# Side-chain changes in a minibinder against an ABM domain-containing protein

The target is an ABM domain-containing protein from Actinomycetes.

Target sequence: MSAEASKGEVVVVTRFKVDPANIEELKAKHDSLVSALRPVASGPREAELGRVDDQTWAVVWRWDTAEQLRTAQQNAQSIPEVAAAFALISDVSGEAVEVAQRV

Starting minibinder: SKEYEEKAKKIKDNHEELKKLILKRAKEKGLDKKYIKVLDNMFPFLDIEQYADDVPVGATLEEIAEVILEKMKEEQ

Structure prediction before any mutation:
């Protein structure tokens, strides 16, 4: 493995719409999803679900390495908790952010 | 391998077209609408390049989409 393969921390931010009536279920499904991912991908190290407004929410997942994130992406299709969480949301967008500085 | 890397690159380079073809094919097959919605939502977070070994040499994008869809169905 080259030095490029051991890249630093990555933060994935996913924004989406959710029916306000489903927020408590979303919190539970997010918890289950993260719990299911950790044994498979050794991450995310930290996972936050936050509110932008009543209908717009975001998850922020911190990954120690891009390789761990890639492992999660390779296994996402086979993890039922992933599908369960994505079934509750719409207008999904996301981006991966390489961490350049932490203060 | 070199052959794997070339097929994976083709899948990567055509990600958006393959997304459209996979979803179109799922609809044509009459797959459950809830499954299609979830697939659409989670598609950006899937690594479809992992299916390169299942893709025949010289496959068209339509053929690649069929292979990937069938593999994803098997794994759900």
């Amino acid at each position: 493995m080259s030095a490029e393969a051991s890249k630093g921390e990555v933060v994935v931010v996913t924004r989406f719409k959710v029916d306000p009536a489903n927020i408590e279920e979303l919190k539970a499904k997010h918890d289950s999803l993260v719990s299911a991912l950790r044994p498979v991908a050794s991450g995310p190290r930290e996972a936050e679900l936050g509110r932008v407004d009543d209908q717009t929410w975001a998850v922020v997942w911190r990954w120690d390495t891009a390789e761990q994130l890639r492992t999660a992406q390779q296994n996402a299709q086979s993890i039922p908790e992933v599908a369960a969480a994505f079934a509750l949301i719409s207008d999904v967008s996301g981006e991966a952010v390489e961490v350049a500085q932490r203060v | 391998s070199k052959e794997y890397e070339e097929k994976a690159k083709k899948i990567k380079d055509n990600h958006e077209e393959l997304k459209k073809l996979i979803l179109k094919r799922a609809k044509e097959k009459g797959l459950d609408k809830k499954y299609i919605k979830v697939l659409d939502n989670m598609f950006p977070f899937l690594d479809i390049e992992q299916y390169a070994d299942d893709v025949p040499v010289g496959a068209t994008l339509e053929e690649i989409a069929e292979v990937i869809l069938e593999k994803m169905k098997e794994e759900q």

All structures and changes in binding described here are predictions from a computational model, not measurements.

## 1. L46F

The binder's Leu46, in the loop after helix 2, rests against the target's Gln77. With phenylalanine there, the mutant is far less likely to bind than the starting design, by the model. No reliable arrangement of the complex emerges. The rigid ring may be too bulky for this spot, and leucine stays.

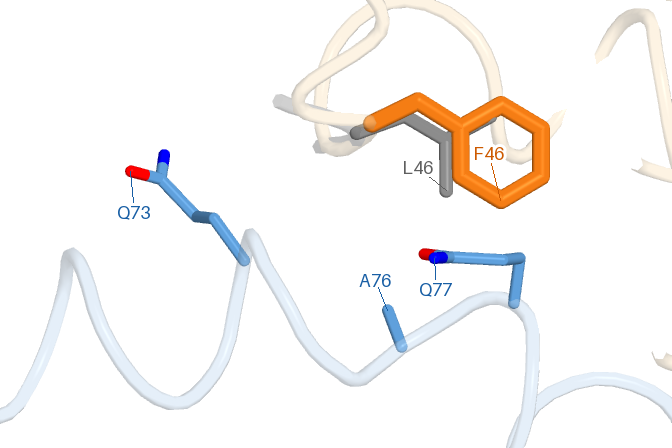
L46F beside target Gln73, Ala76 and Gln77, with the old side chain in gray, the new one in orange and target residues in blue. These views use one predicted model apiece and draw its polar contacts as dashes; some don't hold up in repeat predictions, and the text doesn't count them.

## 2. F45N

Phe45, on binder helix 2, lies against the target's Val12, Thr14, Phe86 and Gly94. The model finds the asparagine mutant far less likely to bind and cannot place it with confidence. A small polar amide probably cannot replace a ring on this largely nonpolar surface. The starting design remains the current lead.

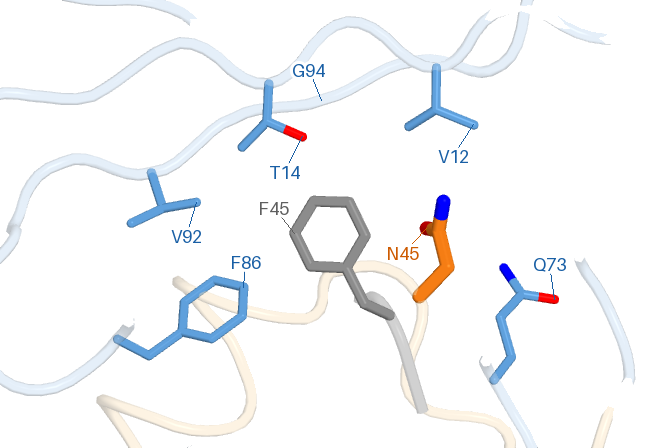
F45N, laid onto the earlier design's pose, near target Val12, Thr14, Phe86 and Gly94.

## 3. H15R

His15, on binder helix 1, makes no consistent contact with the target. Arginine makes the design more likely to bind, by the model, and this mutant becomes the current lead. Arg15 has no steady partner either, and the binder's Phe45 loses touch with target Gly94. The contacts do not explain the gain.

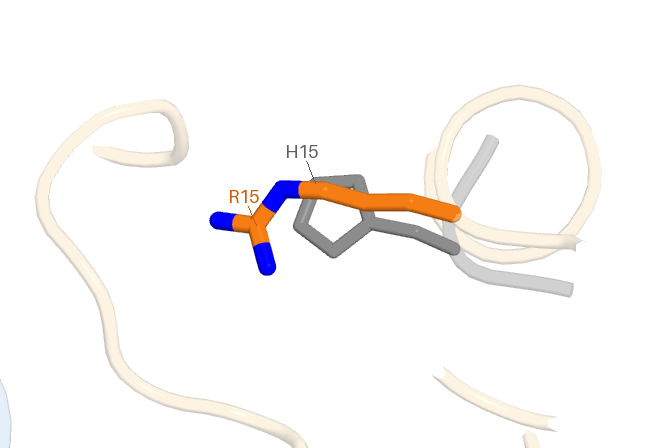
H15R, with no target residue close enough to draw.

## 4. P44H

Pro44, on binder helix 2, also lacks a steady target contact. By the model, the histidine mutant is more likely to bind, so P44H joins H15R in the current lead.

His44 lies against the target's Phe86 and Gly94. In this design the neighboring Phe45 occupies a different site from the one it starts in, among target Trp61, Leu69, Ala72, Gln73 and Ala76. The two rings plausibly cover more surface together, though removing proline's backbone constraint may also help.

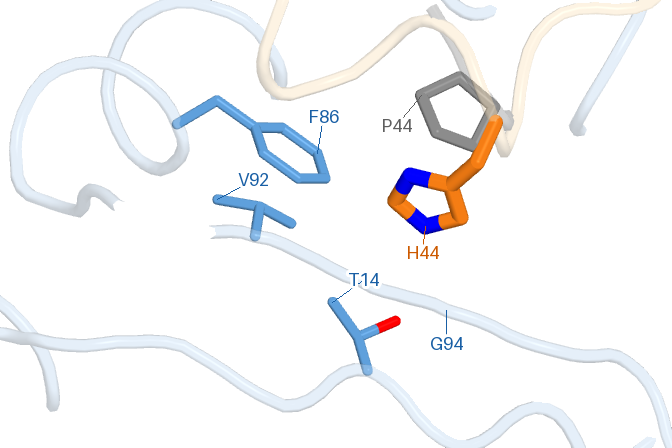
P44H near target Thr14, Phe86, Val92 and Gly94.

## 5. Q50I

Gln50, on binder helix 3, touches the target's Gln74 and hydrogen-bonds to its backbone. Isoleucine leaves the design less likely to bind than the current lead, by the model. Ile50 still touches Gln74, but a hydrocarbon side chain cannot make the hydrogen bond, which probably accounts for the loss.

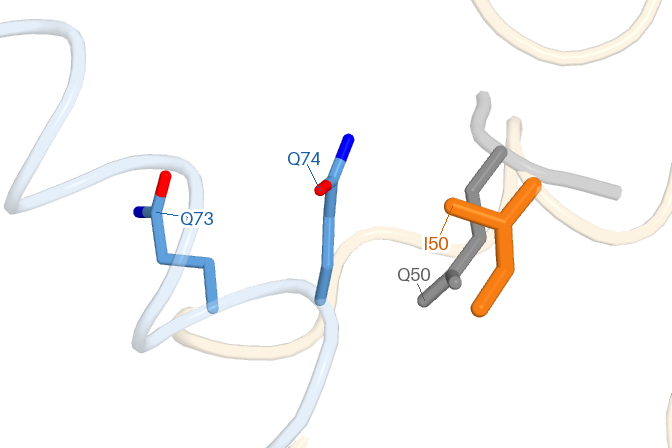
Q50I beside target Gln73 and Gln74.

## 6. L39A+N41F

Both mutations fall on binder helix 2. Leu39 only grazes target Gln77, whereas Asn41 hydrogen-bonds to the target backbone at Phe86 and Ile89 and rests against Phe86 and Val92. The double mutant is far less likely to bind, by the model, and has no dependable predicted placement. Losing the amide's hydrogen bonds is a plausible cause, but trimming Leu39 could also loosen the binder's fold. Neither mutation is kept.

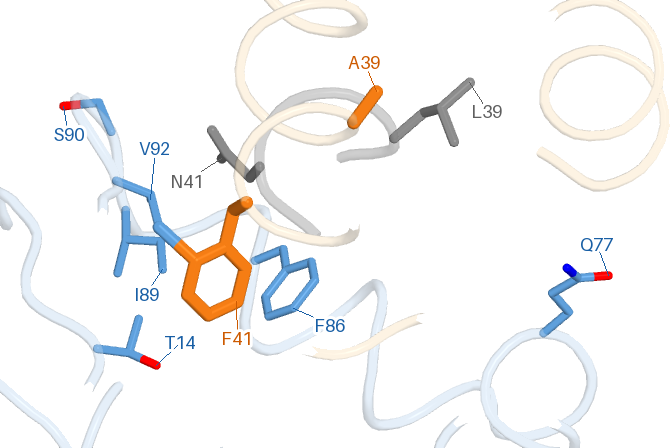
L39A+N41F with target Gln77, Phe86, Ile89 and Val92.

## 7. K34E+N41R

On binder helix 2, Lys34, which brushes target Ala87, becomes glutamate, and the backbone-bonding Asn41 becomes arginine. The model rates this mutant about as likely to bind as the current lead, which stands.

Glu34 still only brushes Ala87. Arg41 hydrogen-bonds to the target backbone at Phe86, Ala87 and Ile89 and lies against Phe86 and Ile89, but the Val92 contact goes, as does the bond from binder Lys37 to Ala87. Gains and losses may cancel, although the two mutations' effects cannot be separated.

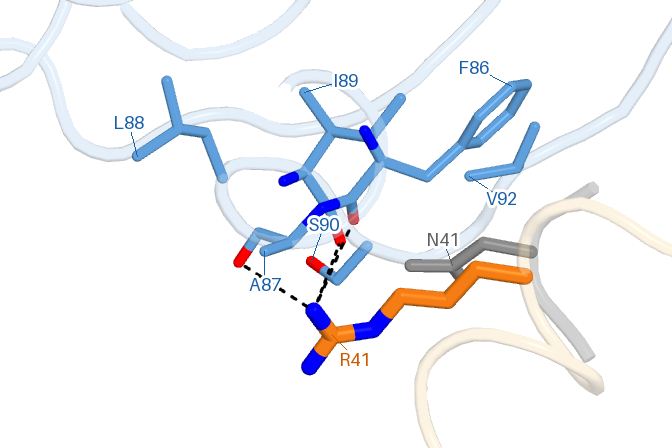
N41R near target Phe86, Ala87, Ile89 and Val92.

## 8. F45H

In the current lead, Phe45 nestles among the target's Trp61, Leu69, Ala72, Gln73 and Ala76. Histidine here is far less likely to give binding, by the model. His45 instead hydrogen-bonds to target Thr14 and touches Phe86, which binder His44 no longer reaches. The smaller, polar ring seems to abandon a hydrophobic pocket and compete with its neighbor.

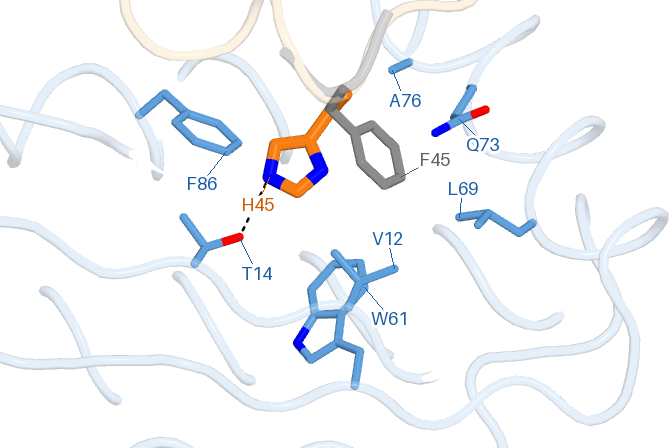
F45H among target Thr14, Trp61, Leu69 and Phe86.

## 9. N41H

Histidine replaces the binder's Asn41, whose amide bonds to the target backbone at Phe86 and Ile89. The model judges the mutant far less likely to bind. His41 touches target Phe86, Ser90 and Val92 and keeps the bond to Ile89, but not the one to Phe86. Binder Lys37 also loses its bond to Ala87, and binder Leu46 its contact with Gln77. A rigid ring may fit this stretch of backbone poorly enough to unsettle the wider interface.

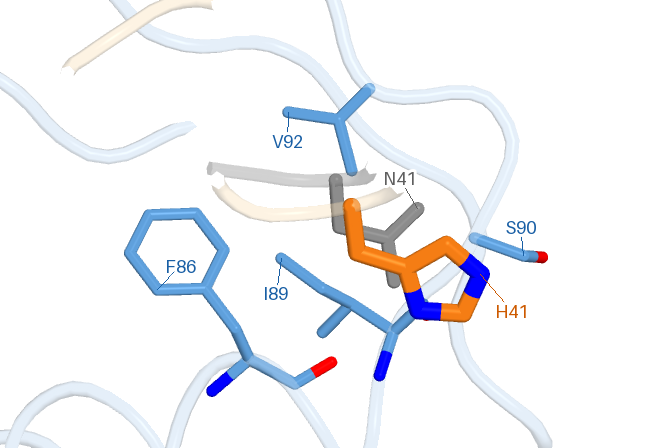
N41H beside target Phe86, Ile89, Ser90 and Val92.

## 10. N41K

The same asparagine, bridging the target backbone at Phe86 and Ile89, now becomes lysine. This mutant is less likely to bind, by the model. Lys41 lies against both residues but hydrogen-bonds only to Ile89, and binder Lys37 again loses its bond to target Ala87. Unlike arginine, lysine adds no replacement bond, suggesting that hydrogen-bond geometry matters more here than positive charge.

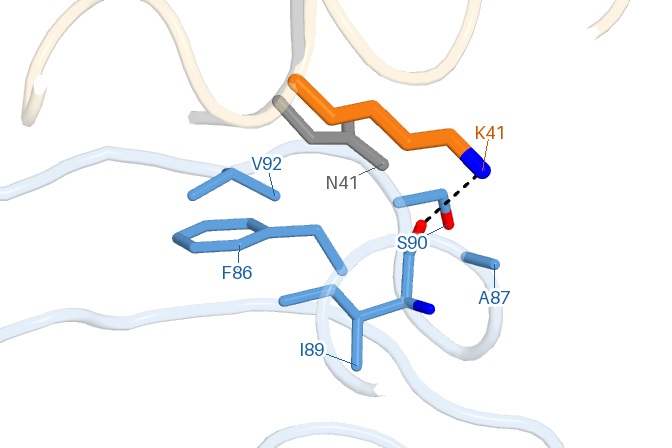
N41K near target Phe86, Ala87 and Ile89.

## 11. F45Q

Glutamine takes the place of binder Phe45, which fills the pocket beside target Trp61 and Leu69. By the model, the design becomes far less likely to bind, and its position on the target is uncertain. The longer amide fares much as asparagine does, which points to the loss of a large nonpolar surface rather than a lack of reach.

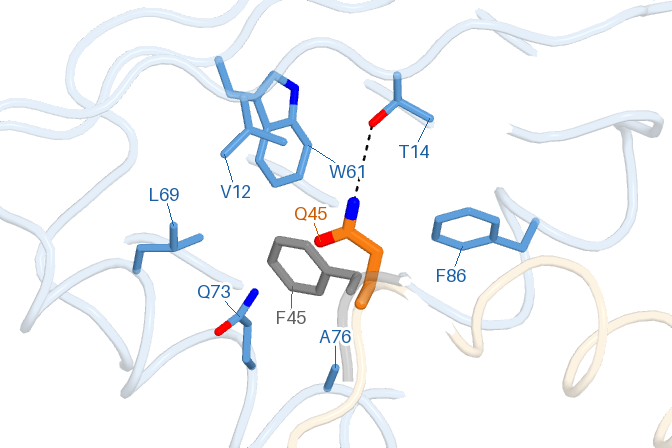
F45Q with target Trp61, Leu69, Gln73 and Ala76.

## 12. F45Y

This mutation adds a hydroxyl to the binder ring seated against target Trp61 and Leu69. The mutant is less likely to bind, by the model, though the drop is smaller than with histidine. Tyr45 shifts onto target Val12, Thr14 and Phe86 and hydrogen-bonds to Thr14, while binder His44 loses Phe86. The pocket probably has no suitable place for a hydroxyl, although the large ring may salvage some packing nearby.

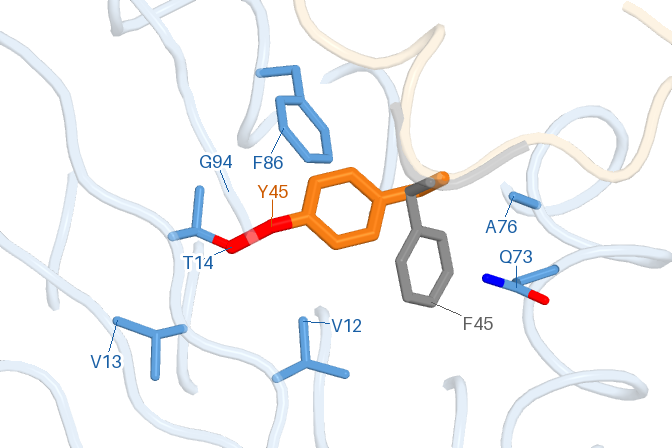
F45Y near target Val12, Thr14 and Phe86.

## 13. F45L+D47P

The binder's pocket-filling Phe45 changes together with Asp47 in the following loop. Asp47 forms a salt bridge with target Arg70, a backbone-to-backbone hydrogen bond with Gln73 and a hydrogen bond with Gln74, and rests against both glutamines.

The model finds the double mutant far less likely to bind and settles on no trustworthy complex. Leucine may underfill the pocket, while proline lacks both a negative charge and a backbone NH. Either mutation or both could be responsible, and the current lead is unchanged.

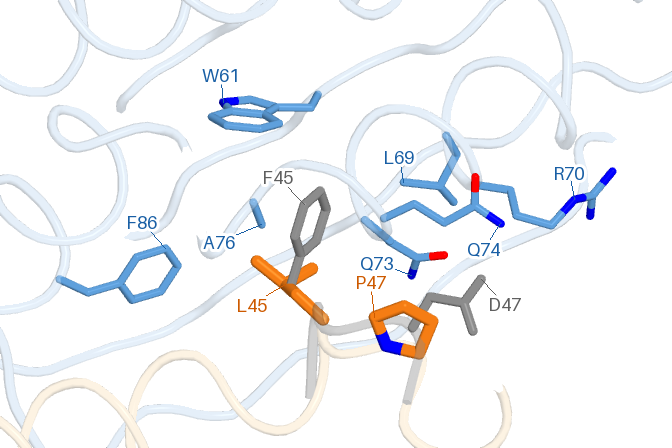
F45L+D47P with target Trp61, Leu69, Arg70, Gln73 and Gln74.

## 14. M72L+K73I

On binder helix 4, Met72 touches target Gln77, while Lys73 has no steady target partner. Together the mutations make the design more likely to bind, by the model, and both enter the current lead. Leu72 keeps the Gln77 contact, and Ile73 gains no consistent contact, so these positions offer no clear explanation. Better packing within the binder is possible, but neither mutation can be credited alone.

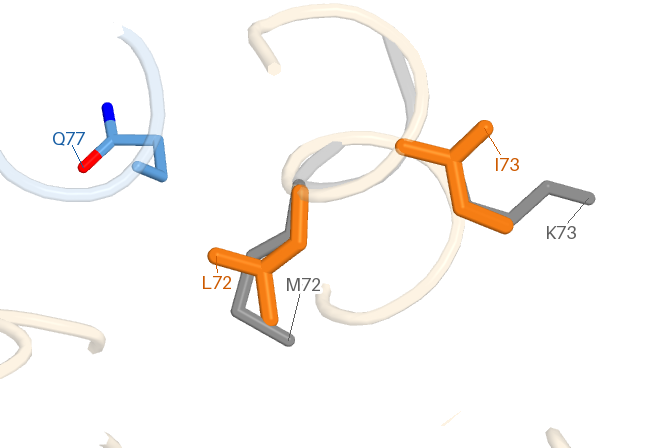
M72L+K73I with target Gln77.

## 15. L46Y

Tyrosine replaces the binder's loop residue Leu46, which still rests on target Gln77. The result is less likely to bind than the current lead, by the model. Tyr46 reaches target Ala76 as well as Gln77, but binder Met42 loses its own contact with Ala76. Taken with L46F, this suggests that an aromatic ring crowds a space that suits leucine.

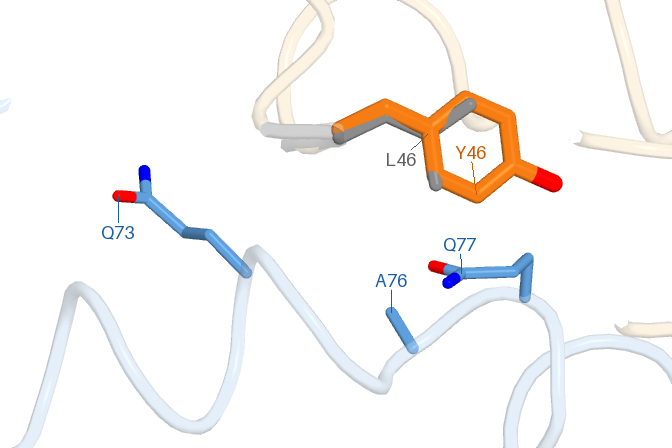
L46Y beside target Gln73, Ala76 and Gln77.

## 16. Y4R

Tyr4, on binder helix 1, has no regular contact with the target. With arginine, the design is about as likely to bind as before, by the model, and the mutation is not carried forward. Arg4 finds no steady partner either. The salt bridge from binder Asp47 to target Arg70 disappears, hinting that this ion pair is not essential.

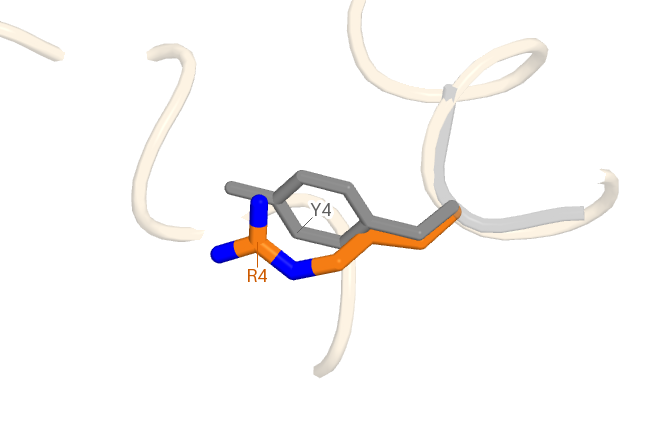
Y4R, with no target residue near enough to show.

## What the target asks of a binder

The best design carries H15R+P44H+M72L+K73I. By the model, it is far more likely to bind than the starting design, and its interface is predicted with confidence.

Final sequence: SKEYEEKAKKIKDNREELKKLILKRAKEKGLDKKYIKVLDNMFHFLDIEQYADDVPVGATLEEIAEVILEKLIEEQ

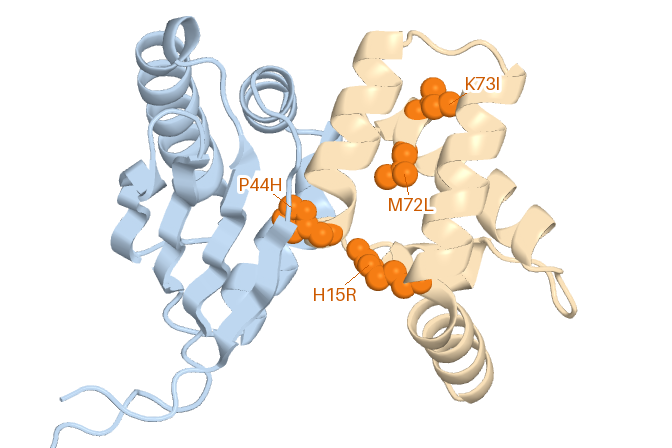
The final complex, with the target in pale blue, the binder in pale orange and side chains that differ from the start as orange spheres.

The predictions favor a largely nonpolar center built on binder helix 2. Phenylalanine at position 45 fills the pocket beside target Trp61 and Leu69, while histidine at 44 covers target Phe86 and Gly94. The binder's Val38 and Met42, neither varied here, extend the packing along the target helix bearing Val82 to Ala87.

Polar contacts surround this center. Position 41 favors a donor that reaches the target backbone at both Phe86 and Ile89: asparagine, or arginine when paired with K34E. Binder Lys37 bonds to the backbone of target Ala87, and binder Asp47 and Gln50 hold the stretch around target Gln73 and Gln74. Target Gln77 meets the binder's aliphatic Leu46 and Leu72 and hydrogen-bonds with its Tyr51 and Glu75.

The predictions disfavor polar groups at binder position 45, aromatic rings at 46, histidine or lysine at 41, and a side chain that cannot hydrogen-bond at 50. A new contact appears to be worth little when it costs a neighboring residue its own.